# Substitutions in a nanobody against a bacterial glutathione transferase

Target, a bacterial glutathione transferase: MKLYGHPGSTCTRKVLATLAEKGEEVEFVLVDLMGGEQKSLAHLARQPFGVVPVLEDGGFVLYESGAIVRYLDDRLPGARLVPADPRARAEMERWISVEHSYLAKPVSGILFQKVIAPMRGGRPDGAVVDEARAEAARVLDVVDAALAGRAYLAGDGFSLAEIGYLPVVESLFVAGEGELVASRENVAAWWDRVSGRPSWRRVIGKA

Starting nanobody (both chains are numbered sequentially): EVQLVESGGGLVQAGGSLRLSCVASGIDVEDAMLAWYRQPPGNERDWVATIENDKIRYADSVKGRFTVSRDNAKNTLYLQMNSLEPEDTATYYCWDLGYFIWGQGTLVTVSS

Predicted complex (target, then binder):
């Protein structure tokens, strides 16, 4: 089983966190995102949109991190990350959809402006960052309210909803925007719980 | 575990030279995207240089004076600093883009 990706990619990190939660290892094939390898003919043959991650399991090639993590949860032994209860599973799916639809873009924008662009000699666009921060804050307000009286997004258990949020929320800390998390009581408590997991610490190179 | 450890900082007179080292563990410098940043006293961290796949980029303020190289056998990234100026006084940090991990930094003081 091969995983084509980059250890700093938020979508790659969702797959790595799933594998780590399962106690499974994979042959990791580094894709040079800064050099544009994701747009090479070889990579486009595996992923026509020119992005990472891509899973190769024998002859089966699968892209889209959301599809990959569900495939891995079903295929691999260990604790299930998709709840069996239909209502808990619907909650999981709702929060995954919220992250993808409303949180991913503003956080990606912040990370690009404050972290990626400077490494290439660029400067942050303050207006872009301010708007993205406000968008992320609005989403985190909704998440904070939903976490009141809950240990996890889907209820009582760690799920693929947490997998979806781990890399995106971590990116806020990487970009120096950790106050968005720390200022929200329920989000902060939840983040302390989920970011301390051995699986996540391995993904981010701290374990 | 990914760790970066900088060394080679110290006090140097204007016009002098200094070589900084960043020893990596948990990653291979040959395959990593690594950067040098510096934090002048009382200021934010400023980008200095980046190495990615043997391509090296420099901030305009250091071009022609600073050189990045690496020794894959020692898993070490270097910053050779020549023609140092008092404004180069800073704590210098090695940074890995793949894991977003900083070293602890090494202080460079350039006296006039």

Every structure and effect described here is a computed prediction, and no binding has been measured.

## 1. D31G/A35V/E52L/G98W

In the starting nanobody, our first reference, Asp31 and Ala35 graze target Leu30 and Met119, respectively. Glu52 contacts target Met34 and Gly35 near the like-charged Asp32, and Gly98 forms a backbone hydrogen bond with target Gly8. Computationally, this candidate compares very unfavorably with the reference. No reliable pose emerges, and no single substitution can be blamed.

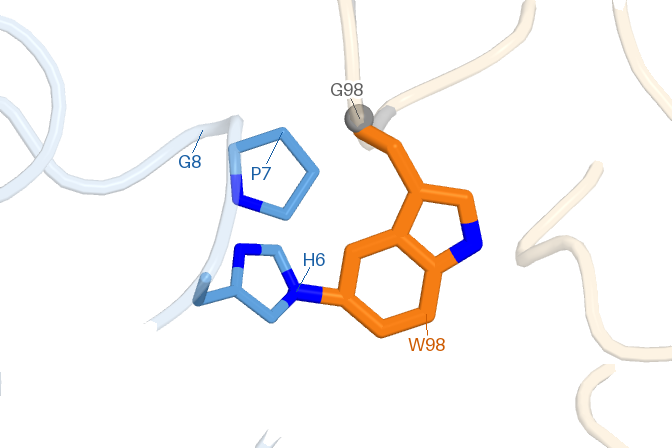
G98W beside target His6, Pro7 and Gly8, with the old side chain gray, the new one orange and target residues blue. In every panel, a dashed line is a polar contact in that particular model; some don't hold up in repeat predictions, and the text doesn't count them.

## 2. G98S

Here only Gly98, the CDR3 partner of target Gly8, changes. With serine, predicted binding drops sharply. The model cannot place the nanobody reliably, suggesting that this loop is sensitive even to small changes.

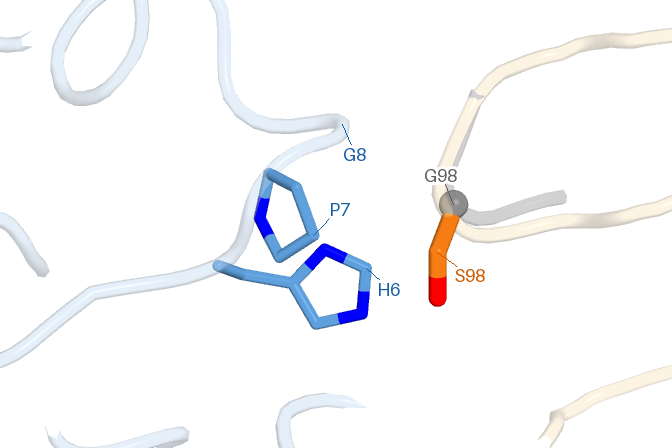
G98S near target His6, Pro7 and Gly8.

## 3. F100R

Phe100 in CDR3 rests against target Gly8, Arg13 and Val174. In the model, F100R helps binding, and the candidate becomes the reference. The pose shifts: Arg100 lies against target Leu111, while binder Ala35 packs against target Met119 and binder Tyr37 hydrogen-bonds to the target's Val115 backbone. The gain may come from this reseating as much as from arginine itself.

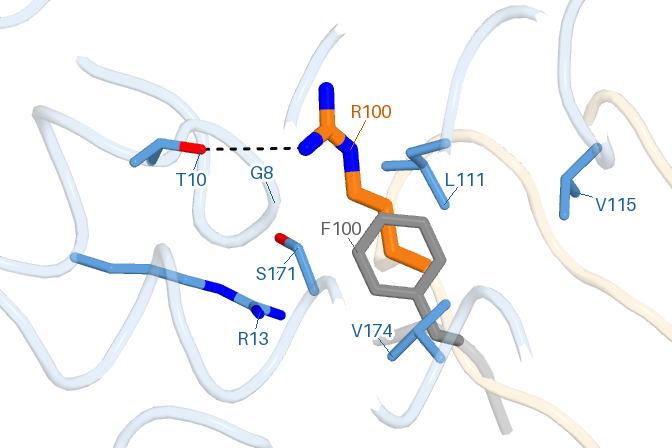
F100R among target Gly8, Arg13, Leu111 and Val174.

## 4. D31Y

Asp31 in CDR1 now has no lasting target contact. The D31Y candidate is predicted to bind more strongly than the reference and replaces it. Tyr31 finds no stable partner either, and binder Tyr37 loses contact with target Met119, so the contacts leave the gain unexplained.

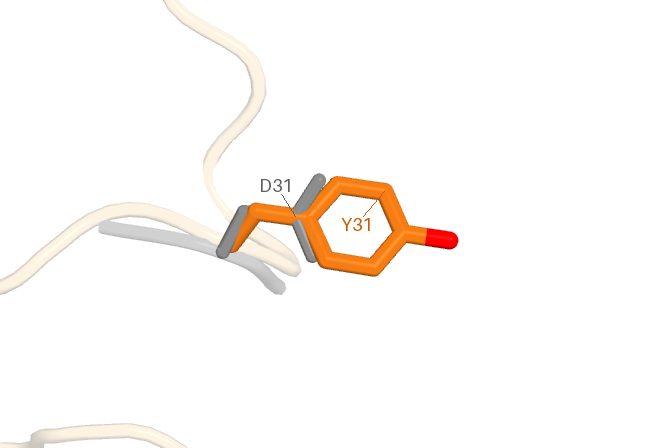
D31Y, with no target residue close enough to draw.

## 5. A35N

Ala35 sits against target Met119. A35N appears highly detrimental to predicted binding. No dependable pose is found; a larger, polar amide probably fits poorly against the nonpolar methionine.

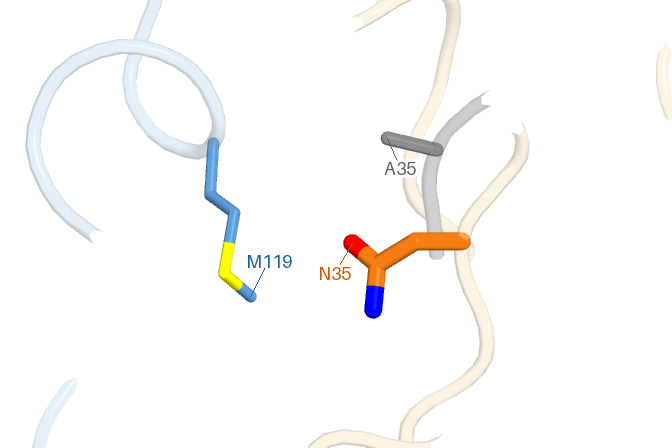
A35N beside target Met119.

## 6. L97I/R100N/I101E

Leu97 contacts target Met34, Ile116 and Met119. Arg100 touches target Leu111 and hydrogen-bonds to the Gly8 backbone, while Ile101 brushes target Ile204 and Lys206. The computed comparison with the reference is strongly unfavorable. The pose is uncertain, and the effects of these CDR3 changes cannot be separated.

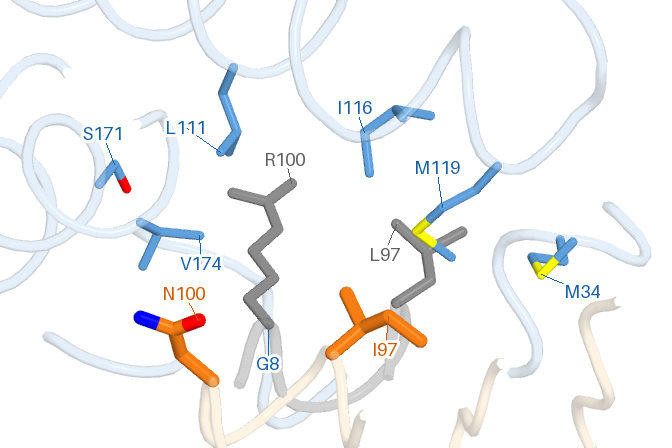
L97I/R100N near target Gly8, Met34, Leu111, Ile116 and Met119.

## 7. T50D/R57D/R100V

Thr50 packs against target Met119 and hydrogen-bonds to its backbone, Arg57 lies along target Arg120, and Arg100 meets target Gly8 and Leu111. If these substitutions are made, modelled binding falls steeply. No convincing pose results. Burying aspartate beside methionine could be costly, as could losing arginine's reach.

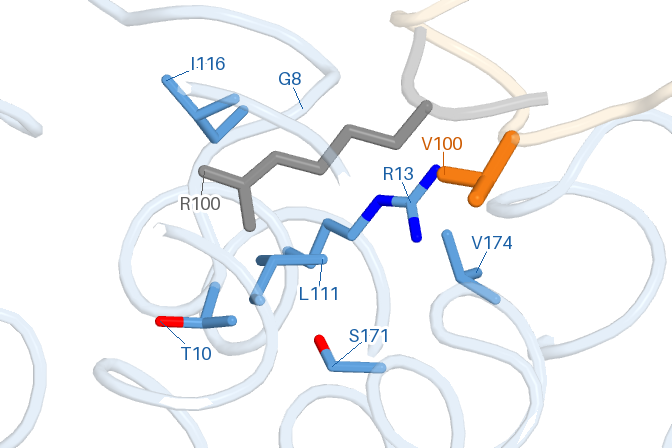
R100V near target Gly8, Arg13, Leu111 and Val174.

## 8. L97F

Leu97 nestles among target Met34, Ile116 and Met119. Tested alone, L97F hurts predicted binding badly. Phe97 keeps the same partners and binder Tyr37 regains target Met119, so the contacts offer no explanation. The rigid ring may fit this pose poorly.

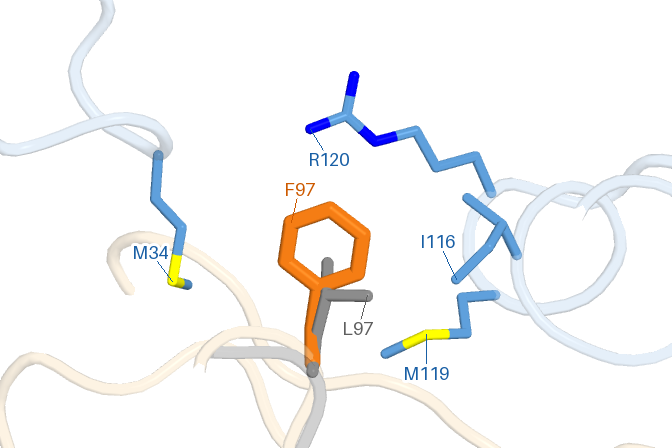
L97F among target Met34, Ile116, Met119 and Arg120.

## 9. R57E/L97W/G98S

Arg57 contacts target Arg120, Leu97 occupies the nonpolar patch around target Met119, and Gly98 bonds to target Gly8. This candidate is expected to bind far more weakly than the reference. Glu57 only skims Arg120 despite their opposite charges. Trp97 reaches target His6 and Leu33 but leaves Ile116, and Ser98 keeps the backbone bond. Reaching more residues evidently need not mean fitting better.

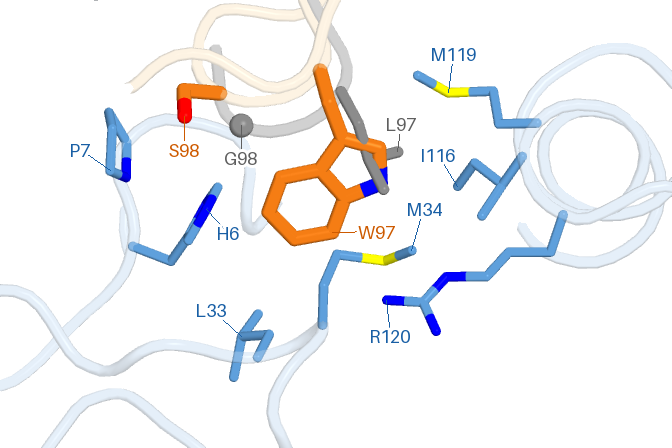
L97W/G98S near target His6, Leu33, Met34, Ile116 and Met119.

## 10. N53G/R57Y/L97F

Asn53 has no persistent partner, Arg57 lies against target Arg120, and Leu97 contacts target Met34, Ile116 and Met119. The combination appears beneficial to predicted binding and becomes the reference.

The pose shifts, and Phe97 now packs against target Leu111, Val115, Ile116 and Met119. Tyr57 keeps the Arg120 contact without pairing two positive charges, and Gly53 grazes target Met34 and Gly35. The previously idle Tyr31 engages target His6, Leu30 and Asp32. Since L97F alone scores poorly, the CDR2 changes may permit a pose that accommodates the ring.

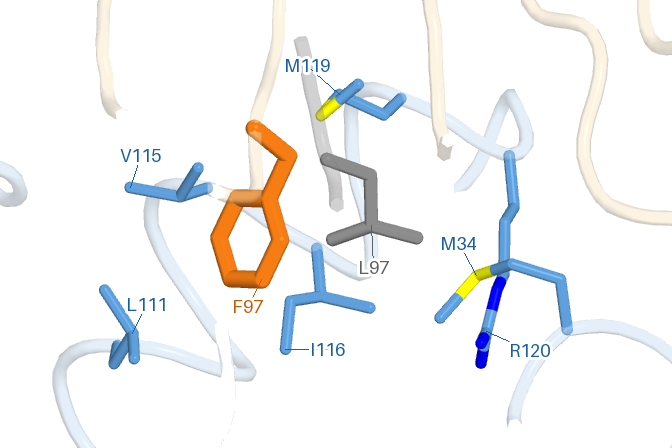
L97F among target Leu111, Val115, Ile116 and Met119.

## 11. Y31R/A35S/Y57M/F97W

Tyr31 contacts target His6, Leu30 and Asp32, Ala35 skims target Met119, Tyr57 meets target Arg120, and Phe97 covers the nonpolar patch. Computationally, the candidate fares much worse than the reference. In a shifted pose, Arg31 and Ser35 lack stable partners, Met57 leaves Arg120, and Trp97 trades target Leu111 for Met34. Lost aromatic packing may outweigh a new salt bridge from binder Glu44 to target Lys114.

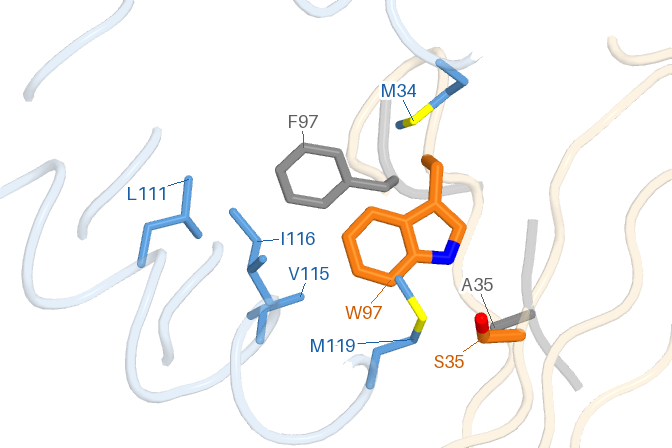
F97W/A35S near target Met34, Leu111, Val115, Ile116 and Met119.

## 12. Y31Q/A32P/T50R

Tyr31 holds target His6, Leu30 and Asp32, Ala32 brushes target Met34, and Thr50 bonds to target Met119. With these substitutions, predicted binding goes down markedly. Arg50 retains threonine's contacts, but Gln31 and Pro32 make no lasting ones. The salt bridge between binder Glu52 and target Arg120 also disappears, perhaps disturbed by the added positive charge.

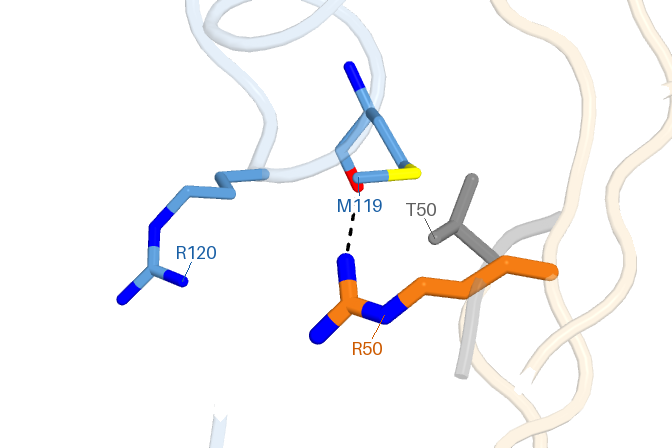
T50R beside target Met119 and Arg120.

## 13. W95M

Trp95 in CDR3 packs against target Val115 and Met119. W95M severely hurts binding in the model. Met95 retains only Met119, binder Phe97 loses target Leu111, and binder Tyr31 and Trp47 lose hydrogen bonds to the target. The broad indole ring probably steadies the surrounding interface.

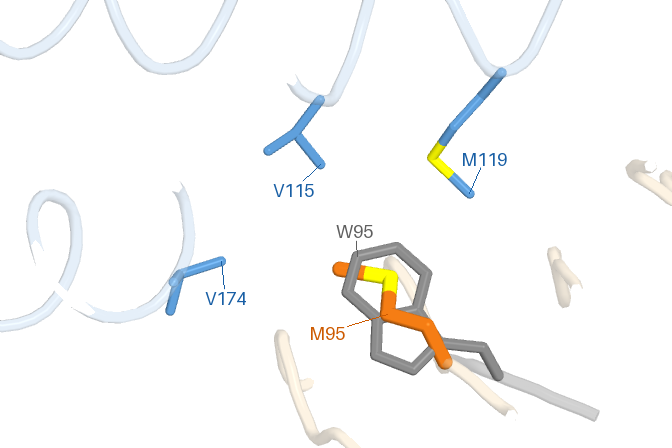
W95M near target Val115, Met119 and Val174.

## 14. D54G

Asp54 in CDR2 makes no sustained target contact. The D54G candidate is predicted to bind about as strongly as the reference, which is retained. Gly54 has no partner either, consistent with a position outside the interface.

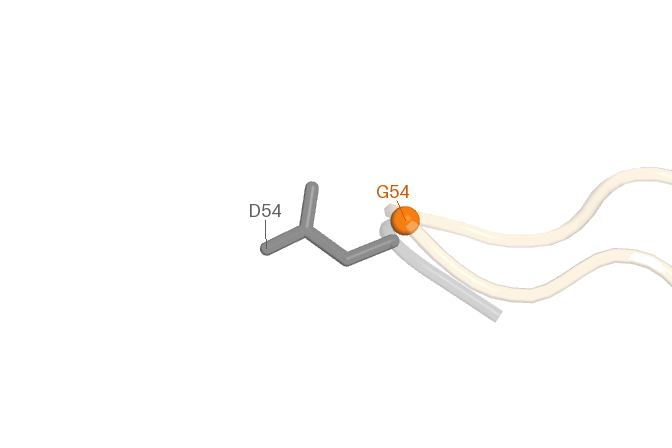
D54G, with no target residue within drawing distance.

## 15. M33L/Y57P/R100I

Met33 contacts target Met34 and Met119, and Tyr57 contacts target Arg120. Arg100 now forms a salt bridge with target Glu170 and touches Val174, close to the like-charged Arg13. This set appears very damaging to predicted binding. No trustworthy pose remains. Isoleucine cannot form the salt bridge and proline may distort CDR2, but neither effect is isolated.

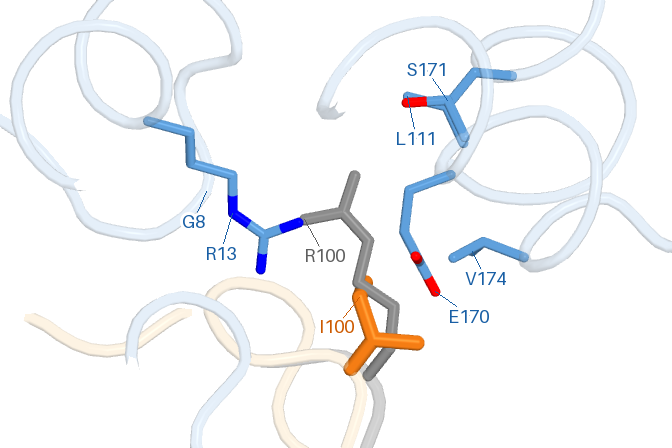
R100I near target Arg13, Glu170 and Val174.

## 16. D28I/A32S/D54G/G98P

Asp28 and Asp54 lack steady partners, Ala32 grazes target Met34, and the Gly98 backbone hydrogen-bonds to target Arg13. Computationally, this candidate compares favorably with the reference and takes its place.

Pro98 packs against target Gly8 and Val174, Ile28 brushes target Leu30, and Ser32 still grazes Met34. Binder Trp95 gains target Val174, while Arg100 gains target Phe173 and exchanges its positive neighbor, Arg13, for Lys206. Proline may stiffen CDR3 in a useful shape, although the credit cannot be assigned to it alone.

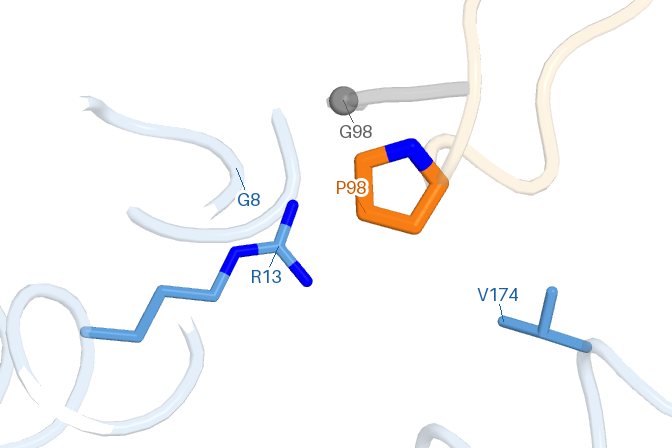
G98P beside target Gly8, Arg13 and Val174.

## 17. F97S/R100K/I101S

Phe97 covers the nonpolar patch, Arg100 contacts target Glu170, Phe173 and Val174, and Ile101 rests on target Gly205 and Lys206. If all are replaced, expected binding falls sharply. Ser97 merely brushes target Ile116, Lys100 keeps only Val174, and Ser101 loses its partners. Reduced nonpolar burial and the missing salt bridge probably both contribute.

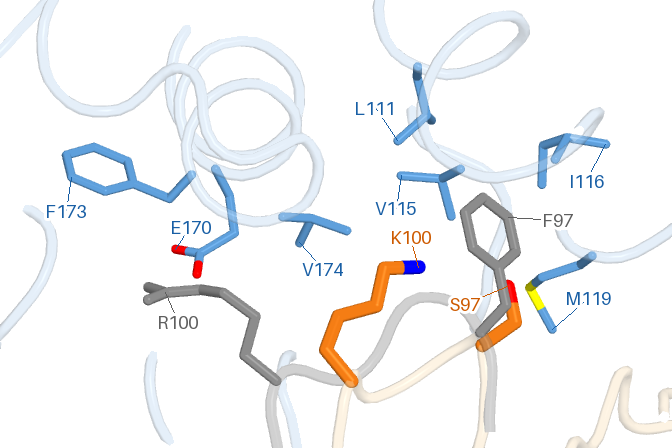
F97S/R100K near target Leu111, Val115, Ile116, Met119, Glu170 and Val174.

## What the target favors

Candidate 16 is the best design. It carries D28I/D31Y/A32S/N53G/D54G/R57Y/L97F/G98P/F100R and is predicted to bind far better than the starting nanobody.

Final sequence: EVQLVESGGGLVQAGGSLRLSCVASGIIVEYSMLAWYRQPPGNERDWVATIEGGKIYYADSVKGRFTVSRDNAKNTLYLQMNSLEPEDTATYYCWDFPYRIWGQGTLVTVSS

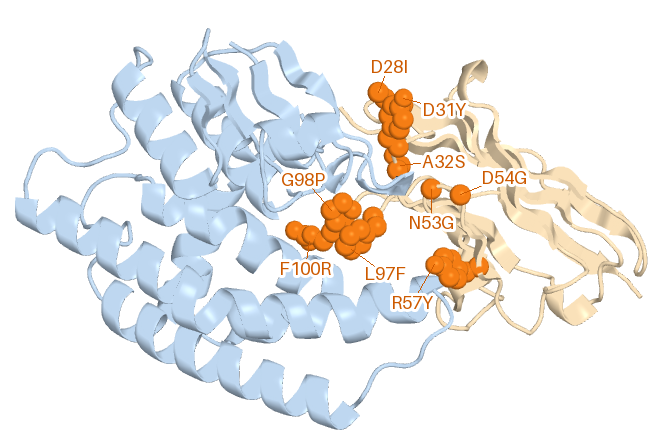
The final complex, with the target pale blue, the binder pale orange and side chains that differ from the start as orange spheres.

The predictions favor a nonpolar core around target Leu111, Val115, Ile116 and Met119, built from binder Trp95 and Phe97 and supported by Met33, Trp47 and Thr50. Beside it, they favor compact Pro98 against target Gly8 and Val174, and the long, positive Arg100 reaching target Glu170. At the edges, the preferred design sets aromatic Tyr31 against target Leu30 and Asp32, offers acidic Glu52 and aromatic Tyr57 to target Arg120, and rests Tyr99 and Ile101 near target Gly205.

The model disfavors methionine at binder position 95, asparagine at 35 and, in the starting pose, serine at 98. Tryptophan at 97 and replacements for Arg100 also fare poorly, though they are tested only in combinations. Phenylalanine at 97 is favored only alongside N53G/R57Y, so the preferred side chain there depends on the rest of the binder.